Mutating an antibody Fv against thioredoxin

The target is thioredoxin from Maribacter, with the sequence: MKKSFKKNIGSDIPSLVHFYANWCTPCKLMTPILEQIEEEMGESLNVVEIDVEAKKKLARRYKIKSLPTLLIFKNGEPLWRQSGMIQKDDIKKAIIEFT

The starting Fv, numbered sequentially along each chain, is: VH: QVQLQESGPGLVKPSETLSLTCTVSGGSISSSNDIWGWIRQPPGKGLEWIGSILVMAGTLYNPSLKSRVTISVDTSKNQFSLKMNSMTAADTAVYYCARLILVEPSPGSSKVTLAVEYWGQGTLVTVSS VL: QSALTQPPSVSGAPGQRVAISCTGSSANTGKLLNVHWYQQLPRTAPKLLIYGNSKRASGVPDRFSGSQSGTSASLVITGLQPEDEADYFCQSTDSDGVNLVFGTGTKVTVL

Here is the predicted structure of the unmutated complex.
Amino acid sequence: MKKSFKKNIGSDIPSLVHFYANWCTPCKLMTPILEQIEEEMGESLNVVEIDVEAKKKLARRYKIKSLPTLLIFKNGEPLWRQSGMIQKDDIKKAIIEFT
Amino acid sequence: QVQLQESGPGLVKPSETLSLTCTVSGGSISSSNDIWGWIRQPPGKGLEWIGSILVMAGTLYNPSLKSRVTISVDTSKNQFSLKMNSMTAADTAVYYCARLILVEPSPGSSKVTLAVEYWGQGTLVTVSS
Amino acid sequence: QSALTQPPSVSGAPGQRVAISCTGSSANTGKLLNVHWYQQLPRTAPKLLIYGNSKRASGVPDRFSGSQSGTSASLVITGLQPEDEADYFCQSTDSDGVNLVFGTGTKVTVL
Repeated sequence: MKKSFKKNIGSDIPSLVHFYANWCTPCKLMTPILEQIEEEMGESLNVVEIDVEAKKKLARRYKIKSLPTLLIFKNGEPLWRQSGMIQKDDIKKAIIEFT
Repeated sequence: QVQLQESGPGLVKPSETLSLTCTVSGGSISSSNDIWGWIRQPPGKGLEWIGSILVMAGTLYNPSLKSRVTISVDTSKNQFSLKMNSMTAADTAVYYCARLILVEPSPGSSKVTLAVEYWGQGTLVTVSS
Repeated sequence: QSALTQPPSVSGAPGQRVAISCTGSSANTGKLLNVHWYQQLPRTAPKLLIYGNSKRASGVPDRFSGSQSGTSASLVITGLQPEDEADYFCQSTDSDGVNLVFGTGTKVTVL
């Protein structure tokens, strides 16, 4: 689990990481947005979902204080952060900046 | 039961900014993951979603309106507000505030949807040219 | 963005059955879309009638029912009554999952 996350964010293609919880209603609204982005970008993007209740240490490490939170990683580095909901076009603009 | 009441001017000059407020009673706007929104209806026409807010989780806007719309919340007054810049005659409509609810997908589907659970009474905003 | 198309009007005599269709352009093959329905009486705000395709909102009589198949949904009113004369709107969410999309509206006339 921890090694799988580290491997994904270490990639030279961008990784979009969604921190969520099952009690988080806005997080449920993010899921179809992320599915559309994953479908459109294919192998150019990794999409990773992290349940903060299952991964509390990881959530604390990245200072996840509100949900949903999105991070973009490339080569192990967090390059971009969004707290709160964000719509598809703005996510895509952020991904393109780091592609 | 939650009740919604719009307030604001009924007349706006072209190019000016509309500012509307929705007062929520019978419940708290910061309670749980409730979703609050604005919807408008030009006279004799259909309904158009403007945008939605979750107090702790941000806003979503109709892409066609996003560049000139801001939705905000004042938890101390139990109110949320709409600002819409650069008004034109095409923006003449009844404006409704609303409480939205997430509807879980049917069996065999993965897609949640949003429904409008409660509507305000609506306020007519006229943009005179 | 896809619009939801409804007939502009339907009519029926008291006691009869009317049906209102709601048709979207196909968004995704093989996926079911939840459709919600609203009643708007003259000069009033809309009111939630049916949600999740077929579930009646609180206080809605049994003579209102909804169904969905493929990219089409239907609202049926049986035992039509004079107070059912109103505009009816379907509504769903677009493929991005967050944008509300309303149908074009149907005026129900009770003869």

Every structure and outcome here is a computed prediction, with no binding measurement behind it.

The first mutant carries VH Y61H in CDR-H2, where the tyrosine's backbone hydrogen-bonds to target Q87. The predicted outcome is no real change in binding relative to the template, meaning the best design so far, and the mutation is not kept. Histidine makes the same bond, as is reasonable for a contact that uses the main chain.

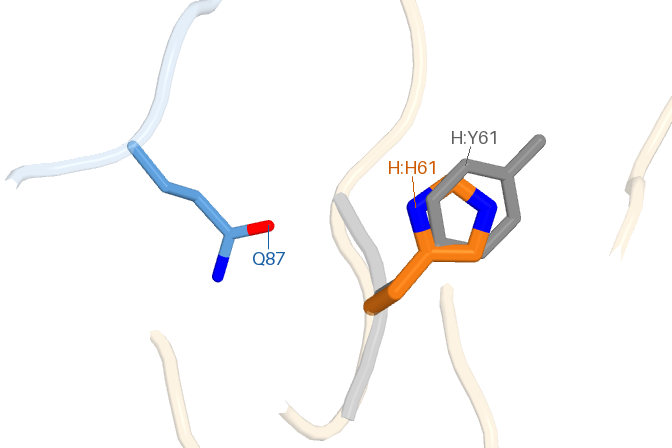
VH Y61H beside target Q87, with the old side chain gray, the new one orange and the target blue. Only one of the repeated predictions is pictured each time, with dashes for its possible hydrogen bonds; the text goes by what most predictions agree on, which may be fewer bonds.

VL D96L replaces a CDR-L3 aspartate that forms a salt bridge with target K88. It leaves the modelled hold on the target looser, so the template stands. Leucine still lies against K88, but nonpolar contact probably cannot make up for the lost charge pair.

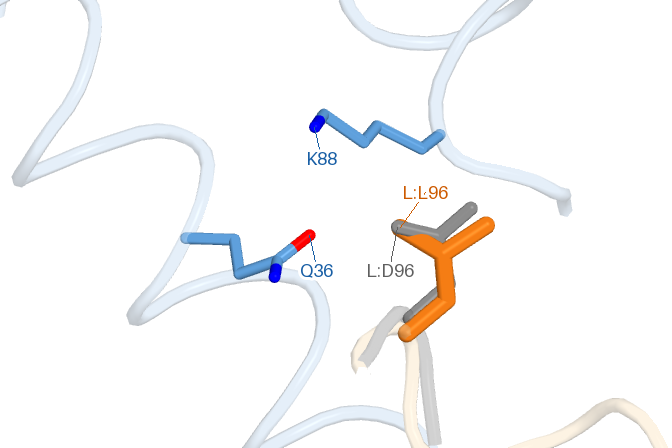
VL D96L with target Q36 and K88.

The next mutant combines VH N33D in CDR-H1 with VL G97L and VL N99S in CDR-L3. In the template, VH N33 hydrogen-bonds to target T25, VL G97 grazes target L29 and P32, and VL N99 hydrogen-bonds to target Q87. Predicted engagement intensifies, and this mutant becomes the template.

VH D33 keeps the bond to T25, while VL S99 has no lasting contact. VL L97 settles against the helical target residues P32, I33 and Q36. Nearby, VL S95 gains a backbone hydrogen bond to target Q36, and VL D96 loses its salt bridge. Covering the helix with leucine plausibly outweighs the lost polar contacts, although no one mutation can be credited.

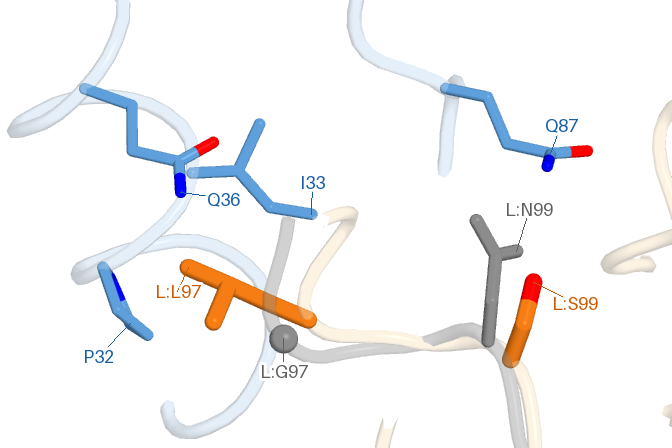
VL G97L and VL N99S with target P32, I33, Q36 and Q87.

VL S95L alters the CDR-L3 serine whose backbone now bonds to target Q36. The prediction places it below the template, and it is dropped. Leucine touches target P32 and VH K111 gains a salt bridge to target E35, but the Q36 bond is gone. The larger side chain may shift how the loop meets the helix.

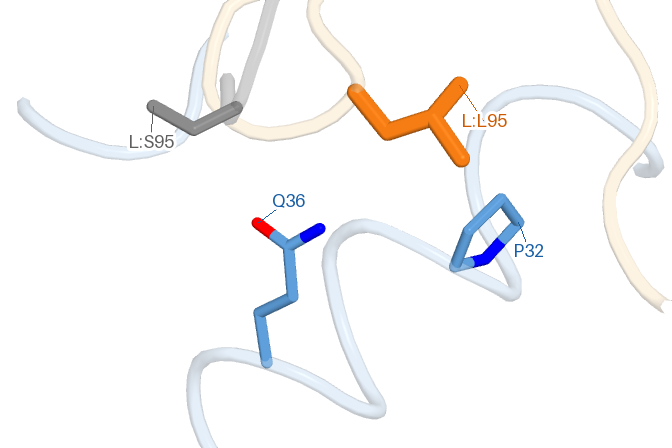
VL S95L with target P32 and Q36, the old binder superimposed on the new pose.

VH L60T changes a CDR-H2 leucine that rests on M85 and Q87 in a target loop. The computed outcome is a large loss of binding, and leucine stays. Threonine retains Q87, which VL V98 now also touches, but no longer reaches M85. A short, polar side chain is probably a poor partner for the hydrophobic methionine.

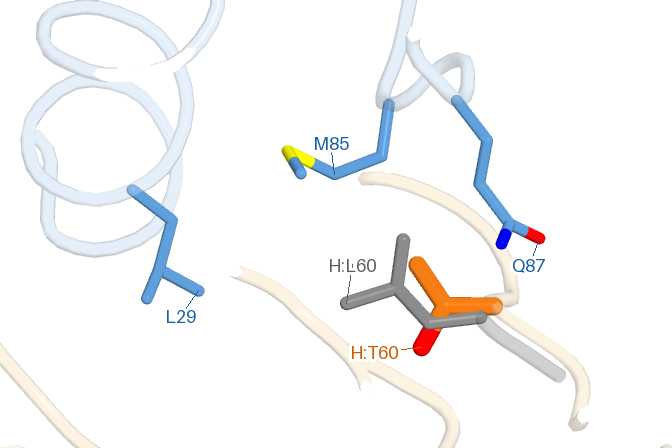
VH L60T with target L29, M85 and Q87.

VH Y61F removes the hydroxyl from the tyrosine whose backbone bonds to target Q87. It leaves the predicted hold about as it was, and the template is unchanged. The bond survives, and VL V98 picks up contact with Q87. Together with the histidine mutant, this suggests that the type of ring matters little here.

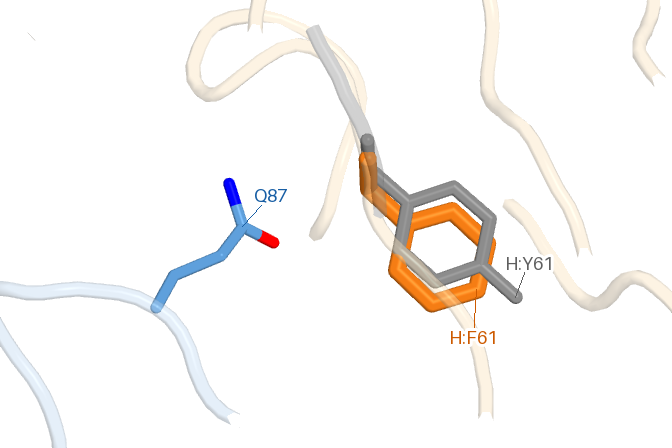
VH Y61F with target Q87.

VH L102M in CDR-H3 is tried together with VL D96E and VL L97I. VH L102 lies across target T25, K28 and L29, VL D96 only brushes target I33, and VL L97 covers target P32, I33 and Q36. Modelled engagement wanes, and none of the three is kept.

VH M102 preserves the leucine's contacts, and VL V98 gains target L29. VL E96 touches target Q36 and pairs with K88, but also approaches the like-charged target E40. VL I97 leaves the helix and merely skims target Q87 and K88. Lost packing and charge repulsion are both plausible causes, which this mutant cannot separate.

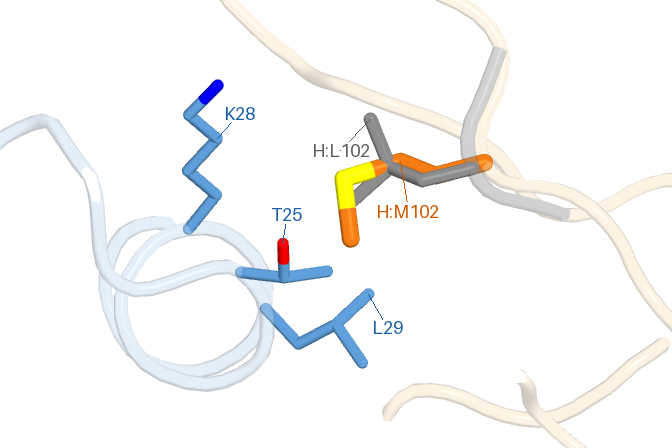
VH L102M with target T25, K28 and L29.

VH L102Q puts a polar amide in place of the same leucine, over target T25, K28 and L29. The calculation places it far below the template, which is retained. Glutamine keeps T25 and L29 but loses K28, and VH L114 also parts from L29. This surface, including the hydrocarbon stem of the lysine, seems to prefer a nonpolar partner.

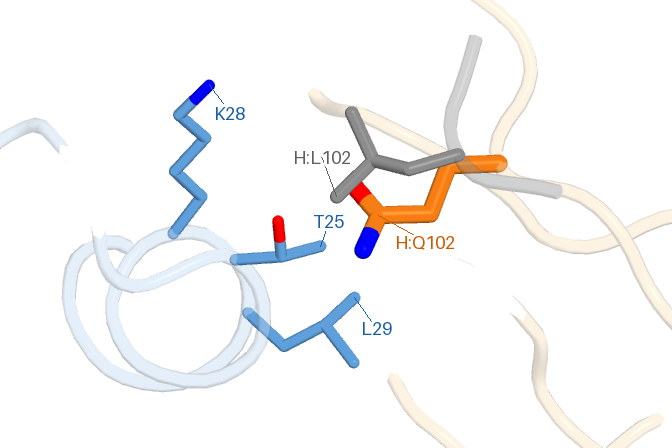
VH L102Q with target T25, K28 and L29.

VH S32N changes a CDR-H1 serine in glancing contact with target T25 and P26. The expected outcome is no real change in binding, so serine remains. Asparagine only brushes T25, while VL V98 gains contact with target Q87. The position is probably too peripheral for this exchange to matter.

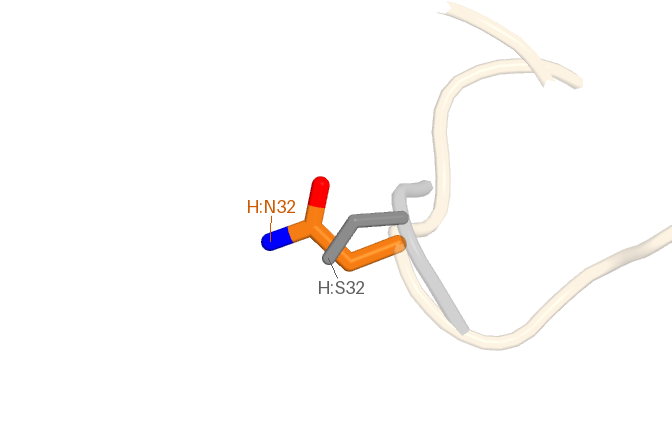
VH S32N, with no target residue near enough to be drawn.

Another mutant joins VH A57T in CDR-H2 to VH L102M and VL S95P. VH A57 sits against target P26 and shares a main-chain hydrogen bond with target M85. VH L102 covers target T25, K28 and L29, and VL S95 bonds to target Q36. The combination leaves the predicted hold looser and is discarded.

Both VH positions keep their contacts, and VH T57 adds packing against M85. VL P95, however, loses the Q36 bond, and VL L97 comes away from target P32, I33 and Q36. VL D96 nears target E40, while VL V98 gains target L29. Proline restricts the backbone and may reshape CDR-L3, but its effect is not isolated.

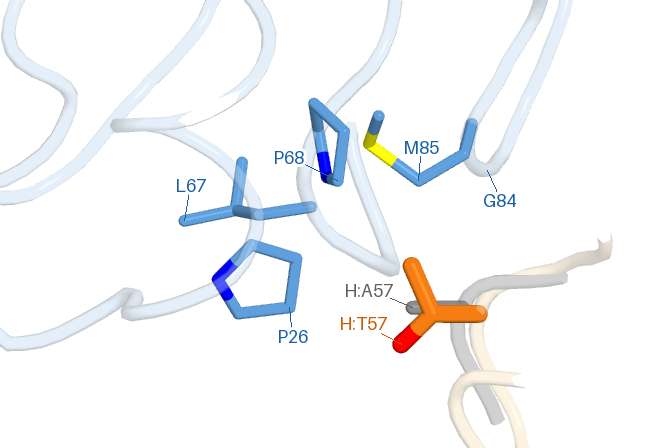
VH A57T with target P26, L67, P68, G84 and M85.

VH A57Y, made alone, enlarges the alanine that touches target P26 and bonds to M85. Computed engagement weakens, and alanine is retained. Tyrosine keeps both interactions and also reaches target L67, so the contacts do not explain the loss. The ring may be awkward to fit where the two backbones come so close.

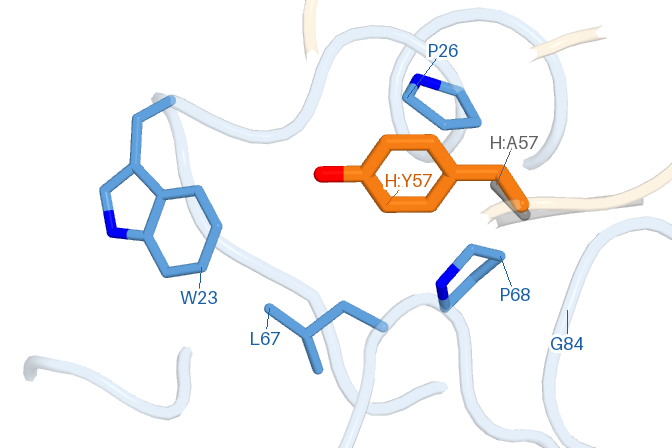
VH A57Y with target W23, P26, L67, P68 and G84.

VL V98L lengthens a CDR-L3 valine that lies against target I33. The prediction puts it far below the template, and it is rejected. Leucine touches target L29 and M85 as well as I33, but the neighboring VL L97 loses I33. The added bulk may displace that neighbor, though it is unclear whether this accounts for so large a drop.

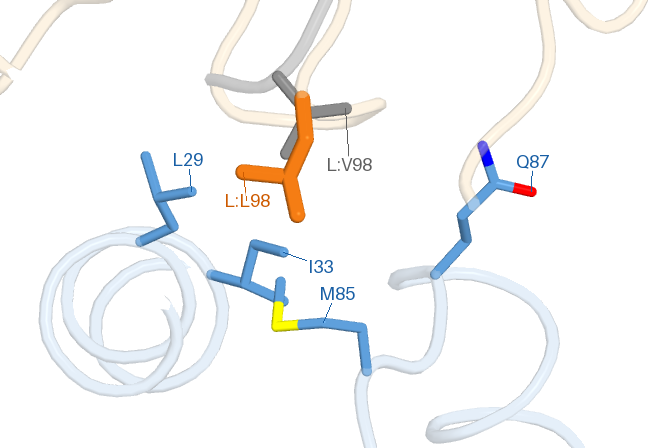
VL V98L with target L29, I33, M85 and Q87.

VH L60V shortens the leucine on target M85 and Q87 while keeping the position nonpolar. The modelled outcome is a loss of binding, and the template stands. Valine still touches both residues, though perhaps less snugly. Valine and threonine are both short and branched next to the backbone, so leucine's reach probably matters, with threonine's polarity an added cost.

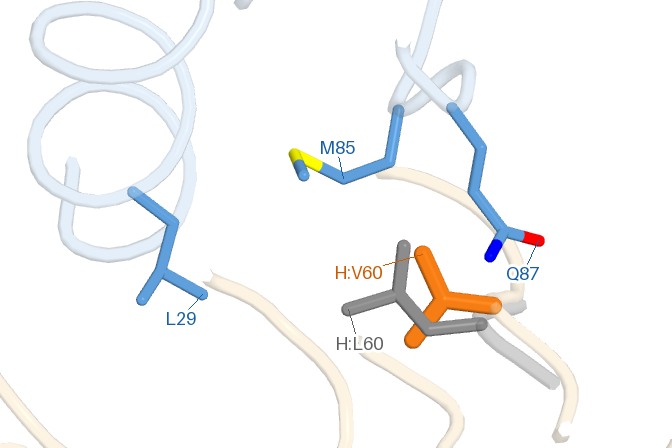
VH L60V with target L29, M85 and Q87.

VH L54I exchanges a CDR-H2 leucine resting on target P26 for its isomer. It leaves the computed hold much as it was and is not adopted. Isoleucine meets the same proline, presumably offering a similar amount of nonpolar surface.

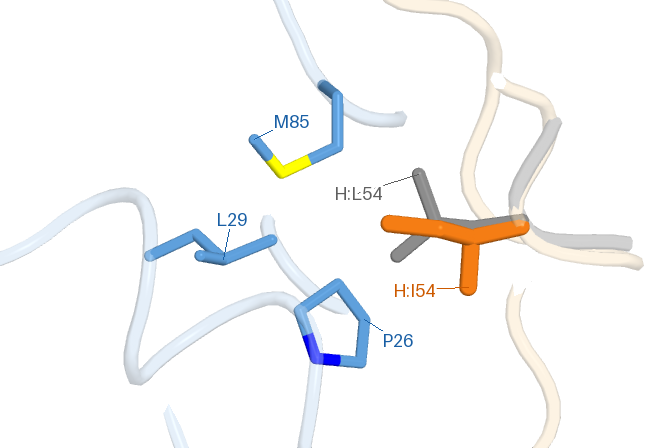
VH L54I with target P26, L29 and M85.

VH I35F replaces a CDR-H1 isoleucine that hardly reaches target L29. Predicted engagement strengthens, and the mutation enters the template. Phenylalanine packs against target L29 and M85, while VL V98 gains target Q87 and VH L114 gives up L29. The ring probably fills space between the target's helix and loop that isoleucine leaves open.

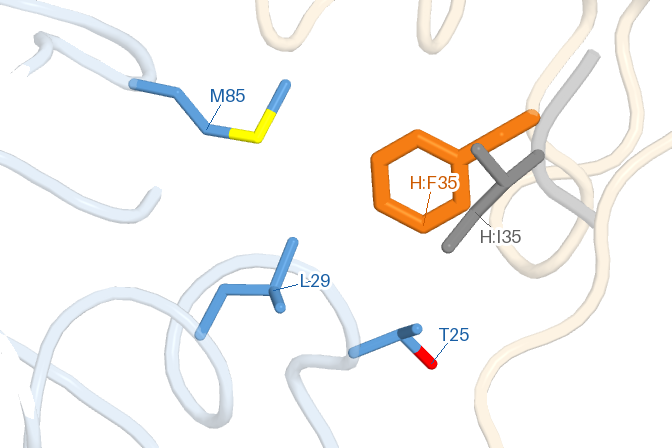
VH I35F with target T25, L29 and M85.

On this template, VH L54Y substitutes an aromatic ring for the leucine on target P26. The calculation places it above the template, and it is kept. Tyrosine covers target T25 as well as P26, and VH F35 now touches P26 too. Aromatic rings often pack well against proline, which may explain a gain that isoleucine does not give, although isoleucine is tested only without VH F35.

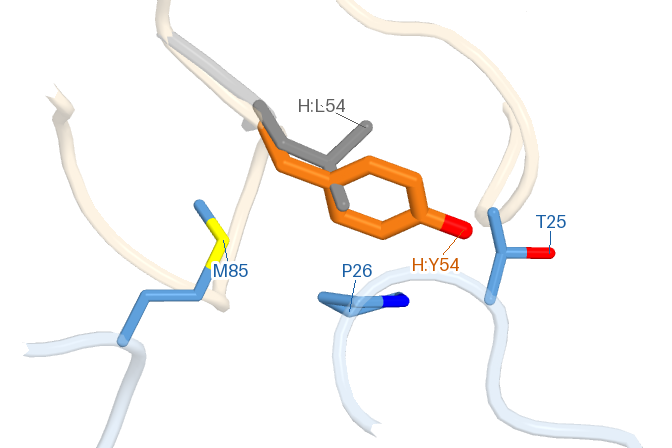
VH L54Y with target T25, P26 and M85.

The best design carries VH N33D, I35F and L54Y with VL G97L and N99S. It is predicted to bind far better than the starting Fv, and its interface is modelled with confidence.

Its sequence is: VH: QVQLQESGPGLVKPSETLSLTCTVSGGSISSSDDFWGWIRQPPGKGLEWIGSIYVMAGTLYNPSLKSRVTISVDTSKNQFSLKMNSMTAADTAVYYCARLILVEPSPGSSKVTLAVEYWGQGTLVTVSS VL: QSALTQPPSVSGAPGQRVAISCTGSSANTGKLLNVHWYQQLPRTAPKLLIYGNSKRASGVPDRFSGSQSGTSASLVITGLQPEDEADYFCQSTDSDLVSLVFGTGTKVTVL

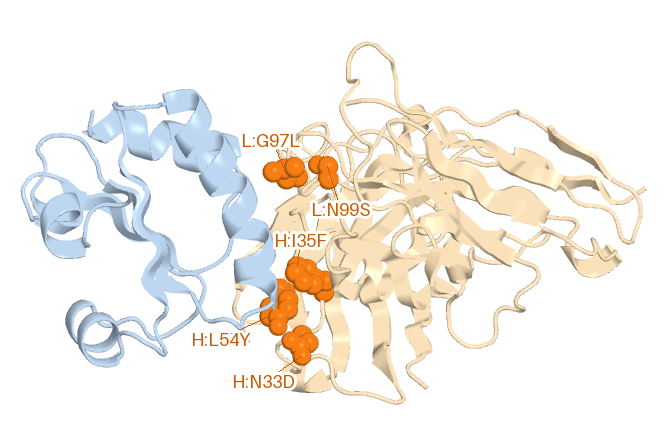
The final complex, with the target pale blue, the binder pale orange and the side chains that differ from the start as orange spheres.

The predictions favor a binder that covers target P26, L29, P32, I33 and M85 with well-fitted, largely nonpolar side chains. That means aromatic rings at VH 35 and 54, leucines at VH 60 and 102, and probably leucine at VL 97. Around them, the best design keeps backbone hydrogen bonds from VH A57, VH Y61 and VL S95 to target M85, Q87 and Q36, respectively. VH D33 bonds to target T25, and salt bridges join VH E104 to target K28 and the framework residue VH K66 to target D90.

The models tolerate the exchanges tried at VH 32 and 61. They disfavor shortening VH L60, placing polar residues at VH 60 or 102, adding bulk at VH A57 or VL V98, and changing CDR-L3 in ways that cost VL S95 or VL L97 their contacts with the target helix.